User: The target is an HPF/RaiA family ribosome-associated protein from Xanthocytophaga.

Target sequence: MKIDIHMLNFEADDEFLNRIYNRIKSLNNYSELFTNAEVFLKKEQNSEEFNLEIRLHGRATDISANTQLGSFDDALESTYEKILNELKKRNK

Starting nanobody, numbered sequentially: QVQLQESGGGLVQPGGSLRLSCAASGLTFSIGPYGWFRQAPGKEREFVAMILGSAGITDYADSVKGRFTISRDNGKNTVYLQMDSLKPEDTAVYYCAASSRYIIGIRDEDDYDSWGQGTQVTVSS

Here is the predicted structure of the unmutated complex.
Amino acid sequence: MKIDIHMLNFEADDEFLNRIYNRIKSLNNYSELFTNAEVFLKKEQNSEEFNLEIRLHGRATDISANTQLGSFDDALESTYEKILNELKKRNK
Amino acid sequence: QVQLQESGGGLVQPGGSLRLSCAASGLTFSIGPYGWFRQAPGKEREFVAMILGSAGITDYADSVKGRFTISRDNGKNTVYLQMDSLKPEDTAVYYCAASSRYIIGIRDEDDYDSWGQGTQVTVSS
């Protein structure tokens, strides 16, 4: 599965990139619902807030969520949970 | 914007080992993924391995898993392909490639936008 990561106004360290990869990889149980993923990371220039968006490109529909929080780690986990909950709803 | 130069190819007997090097040069070392591809005579160029970042996110073609290892030395701006347990079917021209995008899981040569000229690897039967 292809994961395209877009970074605006910052450069993520390798450890965080690996966390993104592992979270998206953990969605393999739903791999029949989507073909590729995009992750958007944006550091707000005039605040201490970070936005993280995950887009899953599906065969029928796309699924996306985003969160803006005081750290990318928290934003990743929150956004991942939103995506996972949406996937669970659609898999029923 | 990245210039790539492969080296380390040669003739080796079956079961042997060889290490390919890919030196990156230019104004900056690419931050996107690096990959190795190969092309045997009369065949299409095929994906071998890919590495993204110094975190060691890697991917391998099934035909080389467990035998080949891709690695990166950020201090020397160099990517390596360690090839162990070589077989005659590994005979090919090996190409280093780079992408300017942060993309994981890229096996398609169209996802790579910079290429080296290739180095010959021959495994004698």

Advisor: All structures and binding outcomes discussed here are computed predictions, not measurements.

User: If I to T at position 103 and D to T at position 111 go into the binder's CDR3, is the complex more or less stable?

Advisor: Less stable, by prediction. Neither this design nor the starting one settles into a reliable position on the target, so contacts cannot explain the drop. The start remains the parent sequence.

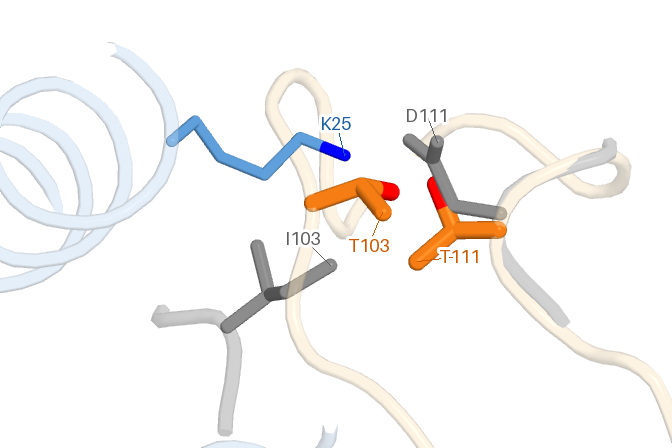
I to T at position 103 and D to T at position 111 near target K25, with the old binder overlaid on the new pose (old side chains gray, new orange, target residues blue). Here and below, any dashes link polar atoms that lie close in one sampled model; the text counts only contacts that most of the models share.

User: Are S to F at position 54 and A to Q at position 55 in CDR2, plus I to T at position 104 in CDR3, a step backward?

Advisor: No, the prediction is more like standing still. The binder's placement stays uncertain, and the changes are set aside.

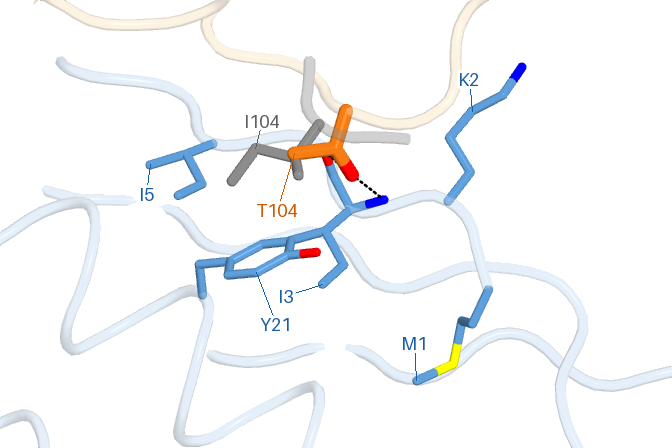
I to T at position 104, with target M1, K2, I3, I5 and Y21.

User: Could A to L at position 55, I to E at position 57 and Y to D at position 102 weaken the interaction?

Advisor: Yes, they likely weaken the modelled interaction. They add negative charge to CDR2 and CDR3, but without a dependable pose the cause is unclear. The parent sequence stays.

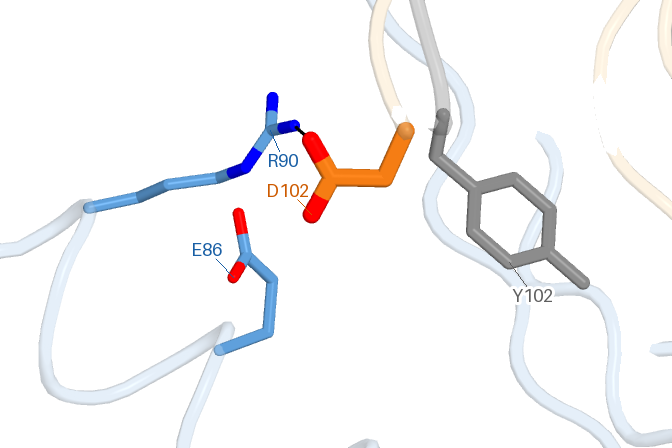
Y to D at position 102 near target E86 and R90, with the old binder overlaid on the new pose.

User: Do you expect L to I at position 52, in CDR2, to loosen the binder's hold?

Advisor: No, it tightens the predicted hold, and a defined pose appears. Binder I52 makes no lasting contact with the target itself, so the benefit may be indirect: isoleucine branches closer to the backbone than leucine and could help shape the loop. This design becomes the parent sequence.

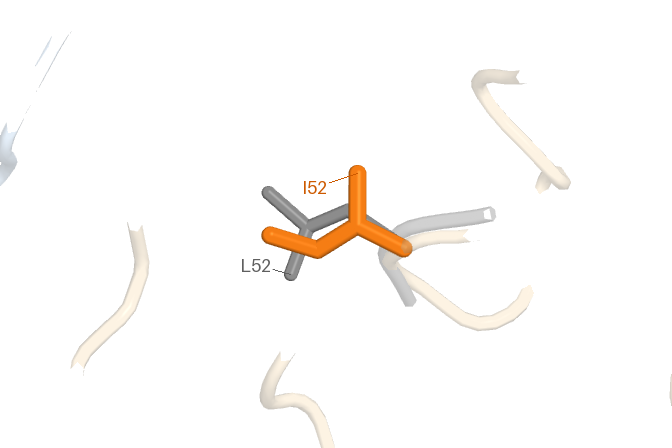
L to I at position 52, with no target residue close enough to draw.

User: With S to T at position 54, R to K at position 101 and D to T at position 111, is the complex more or less stable?

Advisor: Much less stable in the prediction, with no reliable pose left. In the parent sequence, binder S54 hydrogen-bonds to target D14 through both backbone and side chain, while binder R101 and D111 form salt bridges with target D4 and K2, respectively. Even the conservative changes alter bulk or reach, and threonine cannot replace aspartate's charge. Any of them could be responsible, and none is kept.

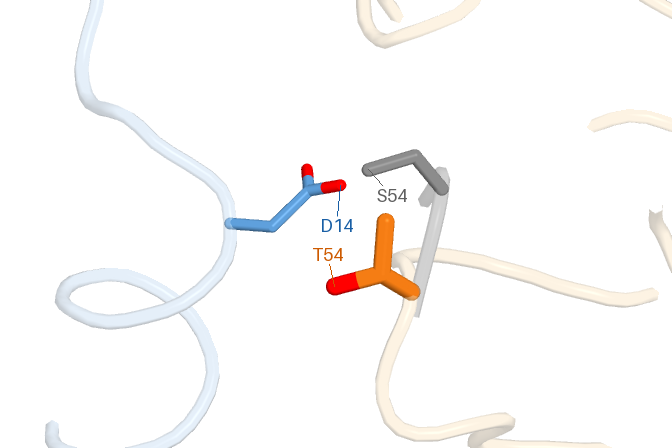
S to T at position 54, with target D14.

User: Are Y to I at position 102 and I to S at position 103 a step backward?

Advisor: No, a predicted step forward. Binder Y102 lies against target I5, M7 and L17; the smaller I102 retains the packing and backbone hydrogen bond with I5. Binder I103 rests against the charged target residues K2 and D4, whereas S103 hydrogen-bonds to D4, plausibly a better match for that polar surface.

Binder I52 and I57 also gain contact with target L17, although binder R101 comes near the like-charged target K2. The changes cannot be credited separately, and both enter the parent sequence.

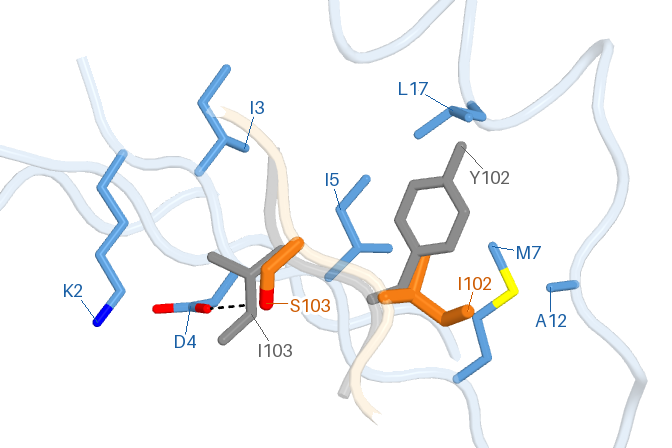
Y to I at position 102 and I to S at position 103, with target K2, I3, D4, I5, M7, A12 and L17.

User: Could I to V at position 52, S to G at position 54 and I to Y at position 102 weaken the interaction?

Advisor: Yes, they are predicted to weaken it greatly. The shorter binder V52 no longer reaches target L17, and binder G54 keeps only the backbone hydrogen bond to target D14. Binder Y102 regains target M7 and L17, but binder I57 and I104 lose L17. Disrupted packing around that leucine may contribute, along with the missing serine hydroxyl. The parent sequence stands.

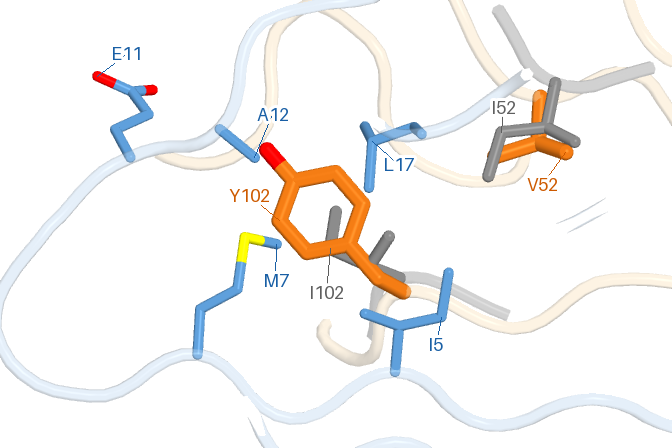
I to Y at position 102 and I to V at position 52, with target I5, M7, E11, A12 and L17.

User: Do you expect D to S at position 110, in CDR3, to loosen the hold?

Advisor: No, the computed hold is essentially unchanged. Neither side chain consistently touches the target, so this charge seems dispensable. The change is not adopted.

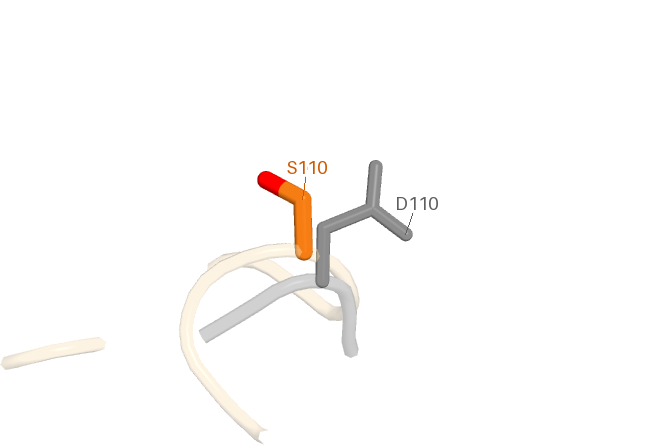
D to S at position 110, with no target residue close enough to draw.

User: If I to T at position 31 goes into CDR1, is the complex more or less stable?

Advisor: Far less stable, as modelled, and the pose becomes uncertain. Binder I31 only grazes target A12, D14 and L17, yet a smaller, polar side chain cannot stand in for it. Its shape and nonpolar surface may matter more than such light contact suggests. The parent sequence keeps I31.

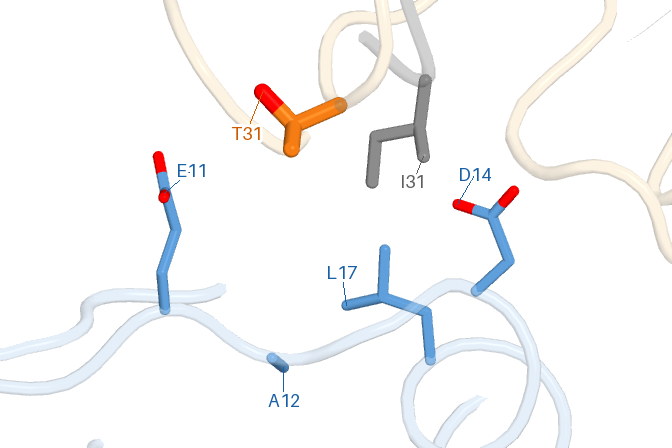
I to T at position 31, with target E11, A12, D14 and L17.

User: Is I to Y at position 31 a step backward?

Advisor: Yes, predicted binding worsens sharply. Where isoleucine brushes the surface, binder Y31 hydrogen-bonds to the backbone of target E11 and A12 and presses against them, D13 and L17. Binder S103 gains packing with target D4, but binder I104 loses target L17. The ring may shift the binder out of its better fit, so added contact need not help. The change is dropped.

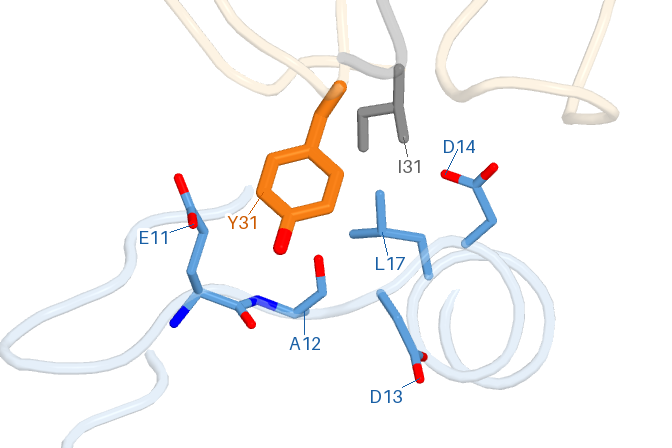
I to Y at position 31, with target E11, A12, D13, D14 and L17.

User: Could G to L at position 53 and S to R at position 103 weaken the interaction?

Advisor: Yes, severely by prediction, leaving no trustworthy pose. Binder G53 skims target D14 and L17, and binder S103 hydrogen-bonds to target D4. Arginine might seem suited to an aspartate, but it is long, and the positive target K2 is nearby. Crowding at either position is plausible, and the parent sequence stays.

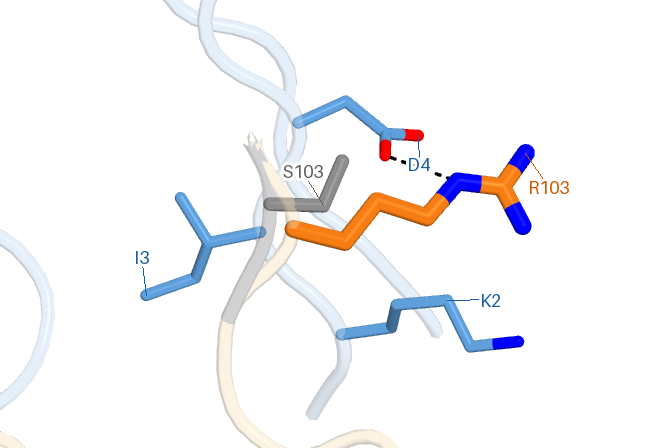
S to R at position 103, with target K2, I3 and D4.

User: Do you expect F to S at position 29, A to Q at position 55 and S to T at position 99 to loosen the hold?

Advisor: No, they tighten it in the prediction. Binder A55 only just reaches target D14 and N18, while the longer Q55 hydrogen-bonds to N18 on the helix, amide to amide. Binder positions 29 in CDR1 and 99 in CDR3 have no persistent target contact before or after. The new bond is a plausible explanation, though its effect is not isolated. All these changes join the parent sequence.

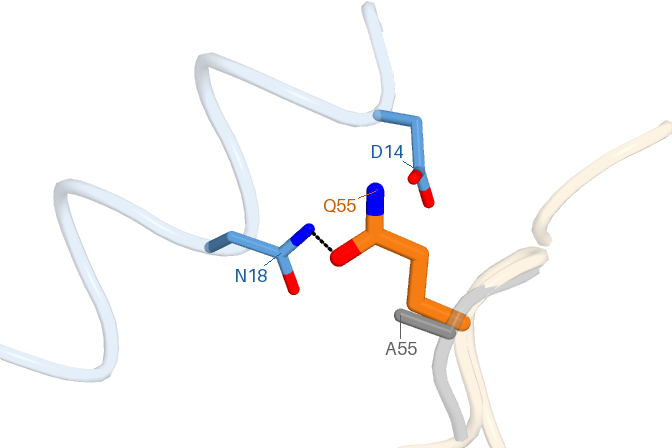
A to Q at position 55, with target D14 and N18.

User: With S to R at position 30 and Y to F at position 34, both in CDR1, is the complex more or less stable?

Advisor: Less stable, by prediction. Binder R30 forms a salt bridge with target E11 where serine has no steady partner, and binder position 34 stays out of contact. Binder I57 gains target N18, but binder I104 loses its packing with target I3, which may offset the gains. Neither change is kept.

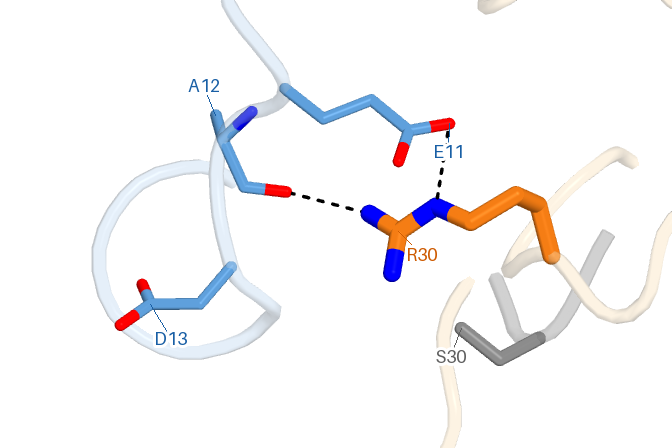
S to R at position 30, with target E11, A12 and D13.

User: Are S to R at position 30, S to N at position 100 and D to S at position 110 a step backward?

Advisor: No, predicted binding stays about level. Binder R30 again pairs with target E11, while binder positions 100 and 110 remain out of contact. The salt bridge brings no evident benefit, perhaps because water competes for those charges. This hints that losing the binder's Y34 hydroxyl hurts the previous design, without proving it. The parent sequence is retained.

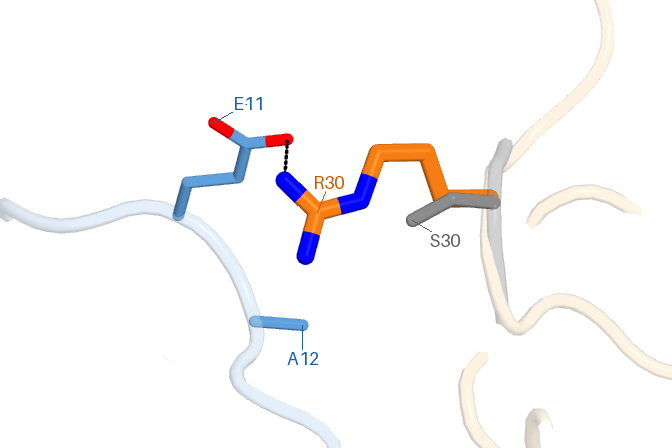
S to R at position 30, with target E11 and A12.

User: Could S to G at position 103 weaken the interaction?

Advisor: Yes, it is expected to weaken it drastically, and the pose is no longer dependable. Binder G103 lacks the hydroxyl that bonds to target D4. Since isoleucine here supports a pose without that bond, glycine's flexibility may also matter, unsettling the stretch of CDR3 that pairs with the target strand. The parent sequence keeps S103.

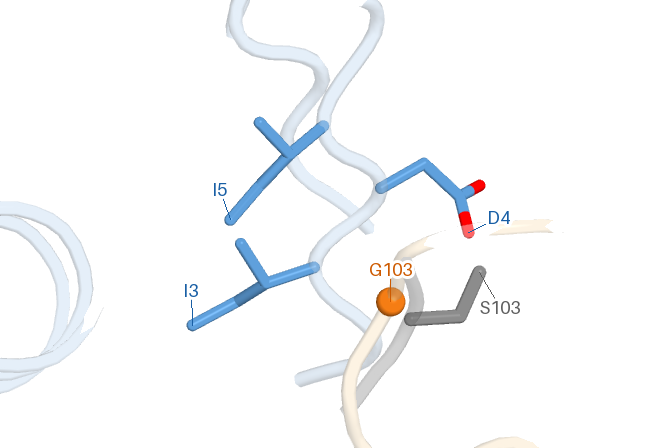
S to G at position 103, with target I3, D4 and I5.

User: Do you expect I to L at position 57 to loosen the hold?

Advisor: Yes, the modelled hold loosens. Binder I57 sits against target L17 and Y21, whereas L57 trades L17 for the polar N18. Binder I102 gains target M7, but binder I52 loses target L17 and binder I104 loses target I3. Branching seems to matter in this hydrophobic cluster even at equal size, and I57 stays.

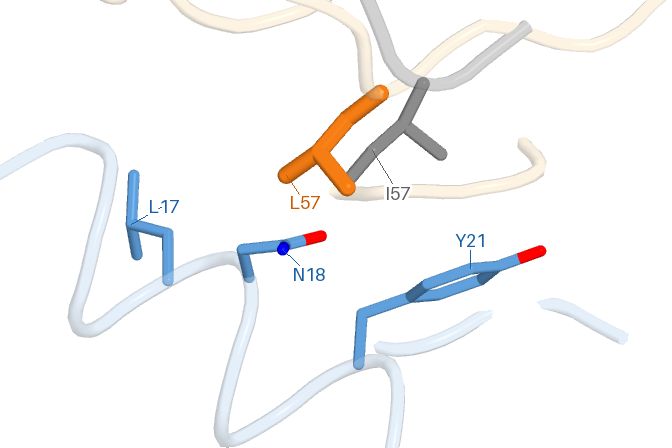
I to L at position 57, with target L17, N18 and Y21.

User: With G to A at position 32 and D to E at position 108, is the complex more or less stable?

Advisor: About equally stable, as computed. These binder positions, in CDR1 and CDR3, have no regular target contact in either form. Binder I102 picks up target M7 without apparent benefit, and the parent sequence stays.

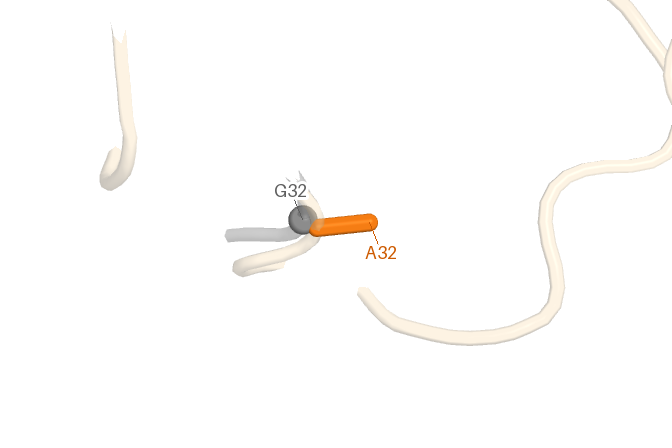
G to A at position 32, with no target residue close enough to draw.

User: Are I to V at position 31, G to T at position 53 and G to N at position 105 a step backward?

Advisor: Yes, predicted binding worsens greatly, and no clear pose remains. In the parent sequence, binder I31 rests against target A12 and D14, binder G53 grazes target D14 and L17, and binder G105 grazes target M1 and K2. Valine shortens the first, and side chains replacing the glycines may crowd the interface. Their effects cannot be separated, and none is kept.

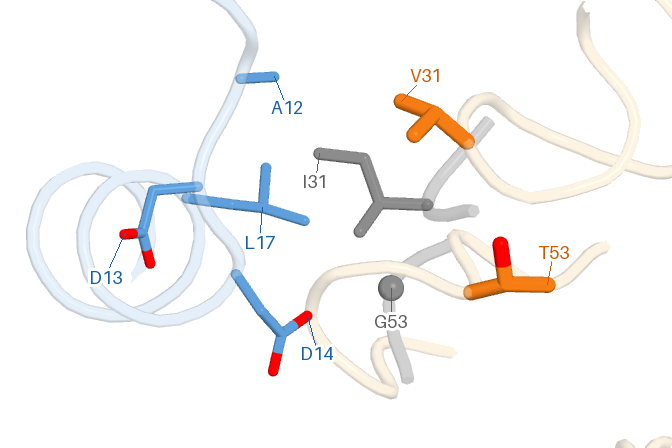
I to V at position 31 and G to T at position 53 near target A12, D13, D14 and L17, with the variant overlaid on the earlier pose.

User: Which design is best overall?

Advisor: The best is the current parent sequence: QVQLQESGGGLVQPGGSLRLSCAASGLTSSIGPYGWFRQAPGKEREFVAMIIGSQGITDYADSVKGRFTISRDNGKNTVYLQMDSLKPEDTAVYYCAATSRISIGIRDEDDYDSWGQGTQVTVSS

It carries F to S at position 29, L to I at position 52, A to Q at position 55, S to T at position 99, Y to I at position 102 and I to S at position 103. It is predicted to bind far better than the start, with moderate confidence in the interface.

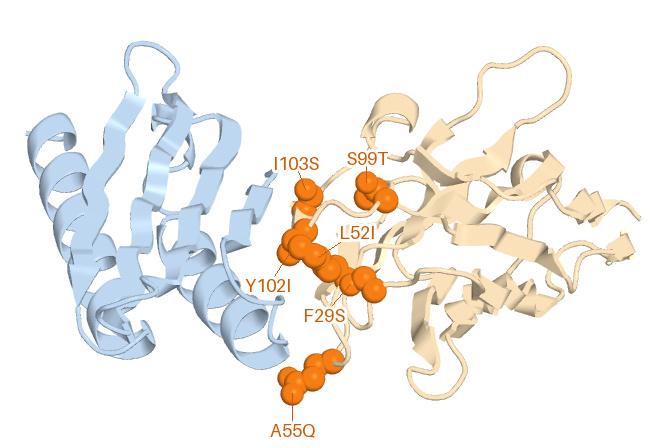
The whole final complex, with the target pale blue, the binder pale orange and side chains differing from the start as orange spheres.

User: What does this target want from a binder?

Advisor: The predictions favor a CDR3 that runs along the target's strand, with binder I102 and I104 bonding backbone to backbone with target I5 and I3. Polar partners complete that side: binder R101 and S103 for target D4, and binder D111 for target K2, against which binder I106 also packs.

On the helix, they favor isoleucines at binder positions 52, 57 and 104 around target L17, with the latter two also meeting target Y21. Binder S54 and Q55 supply hydrogen bonds to target D14 and N18, and binder I31 fits against target A12 and D14.

They argue against threonine or tyrosine at binder position 31, leucine at 52 or 57, and glycine at 103. Replacing binder G53 or G105 also looks risky, though that evidence comes only from combined changes. Extra contacts are no guarantee of better predicted binding, especially when they come at the cost of packing around target L17 and I3.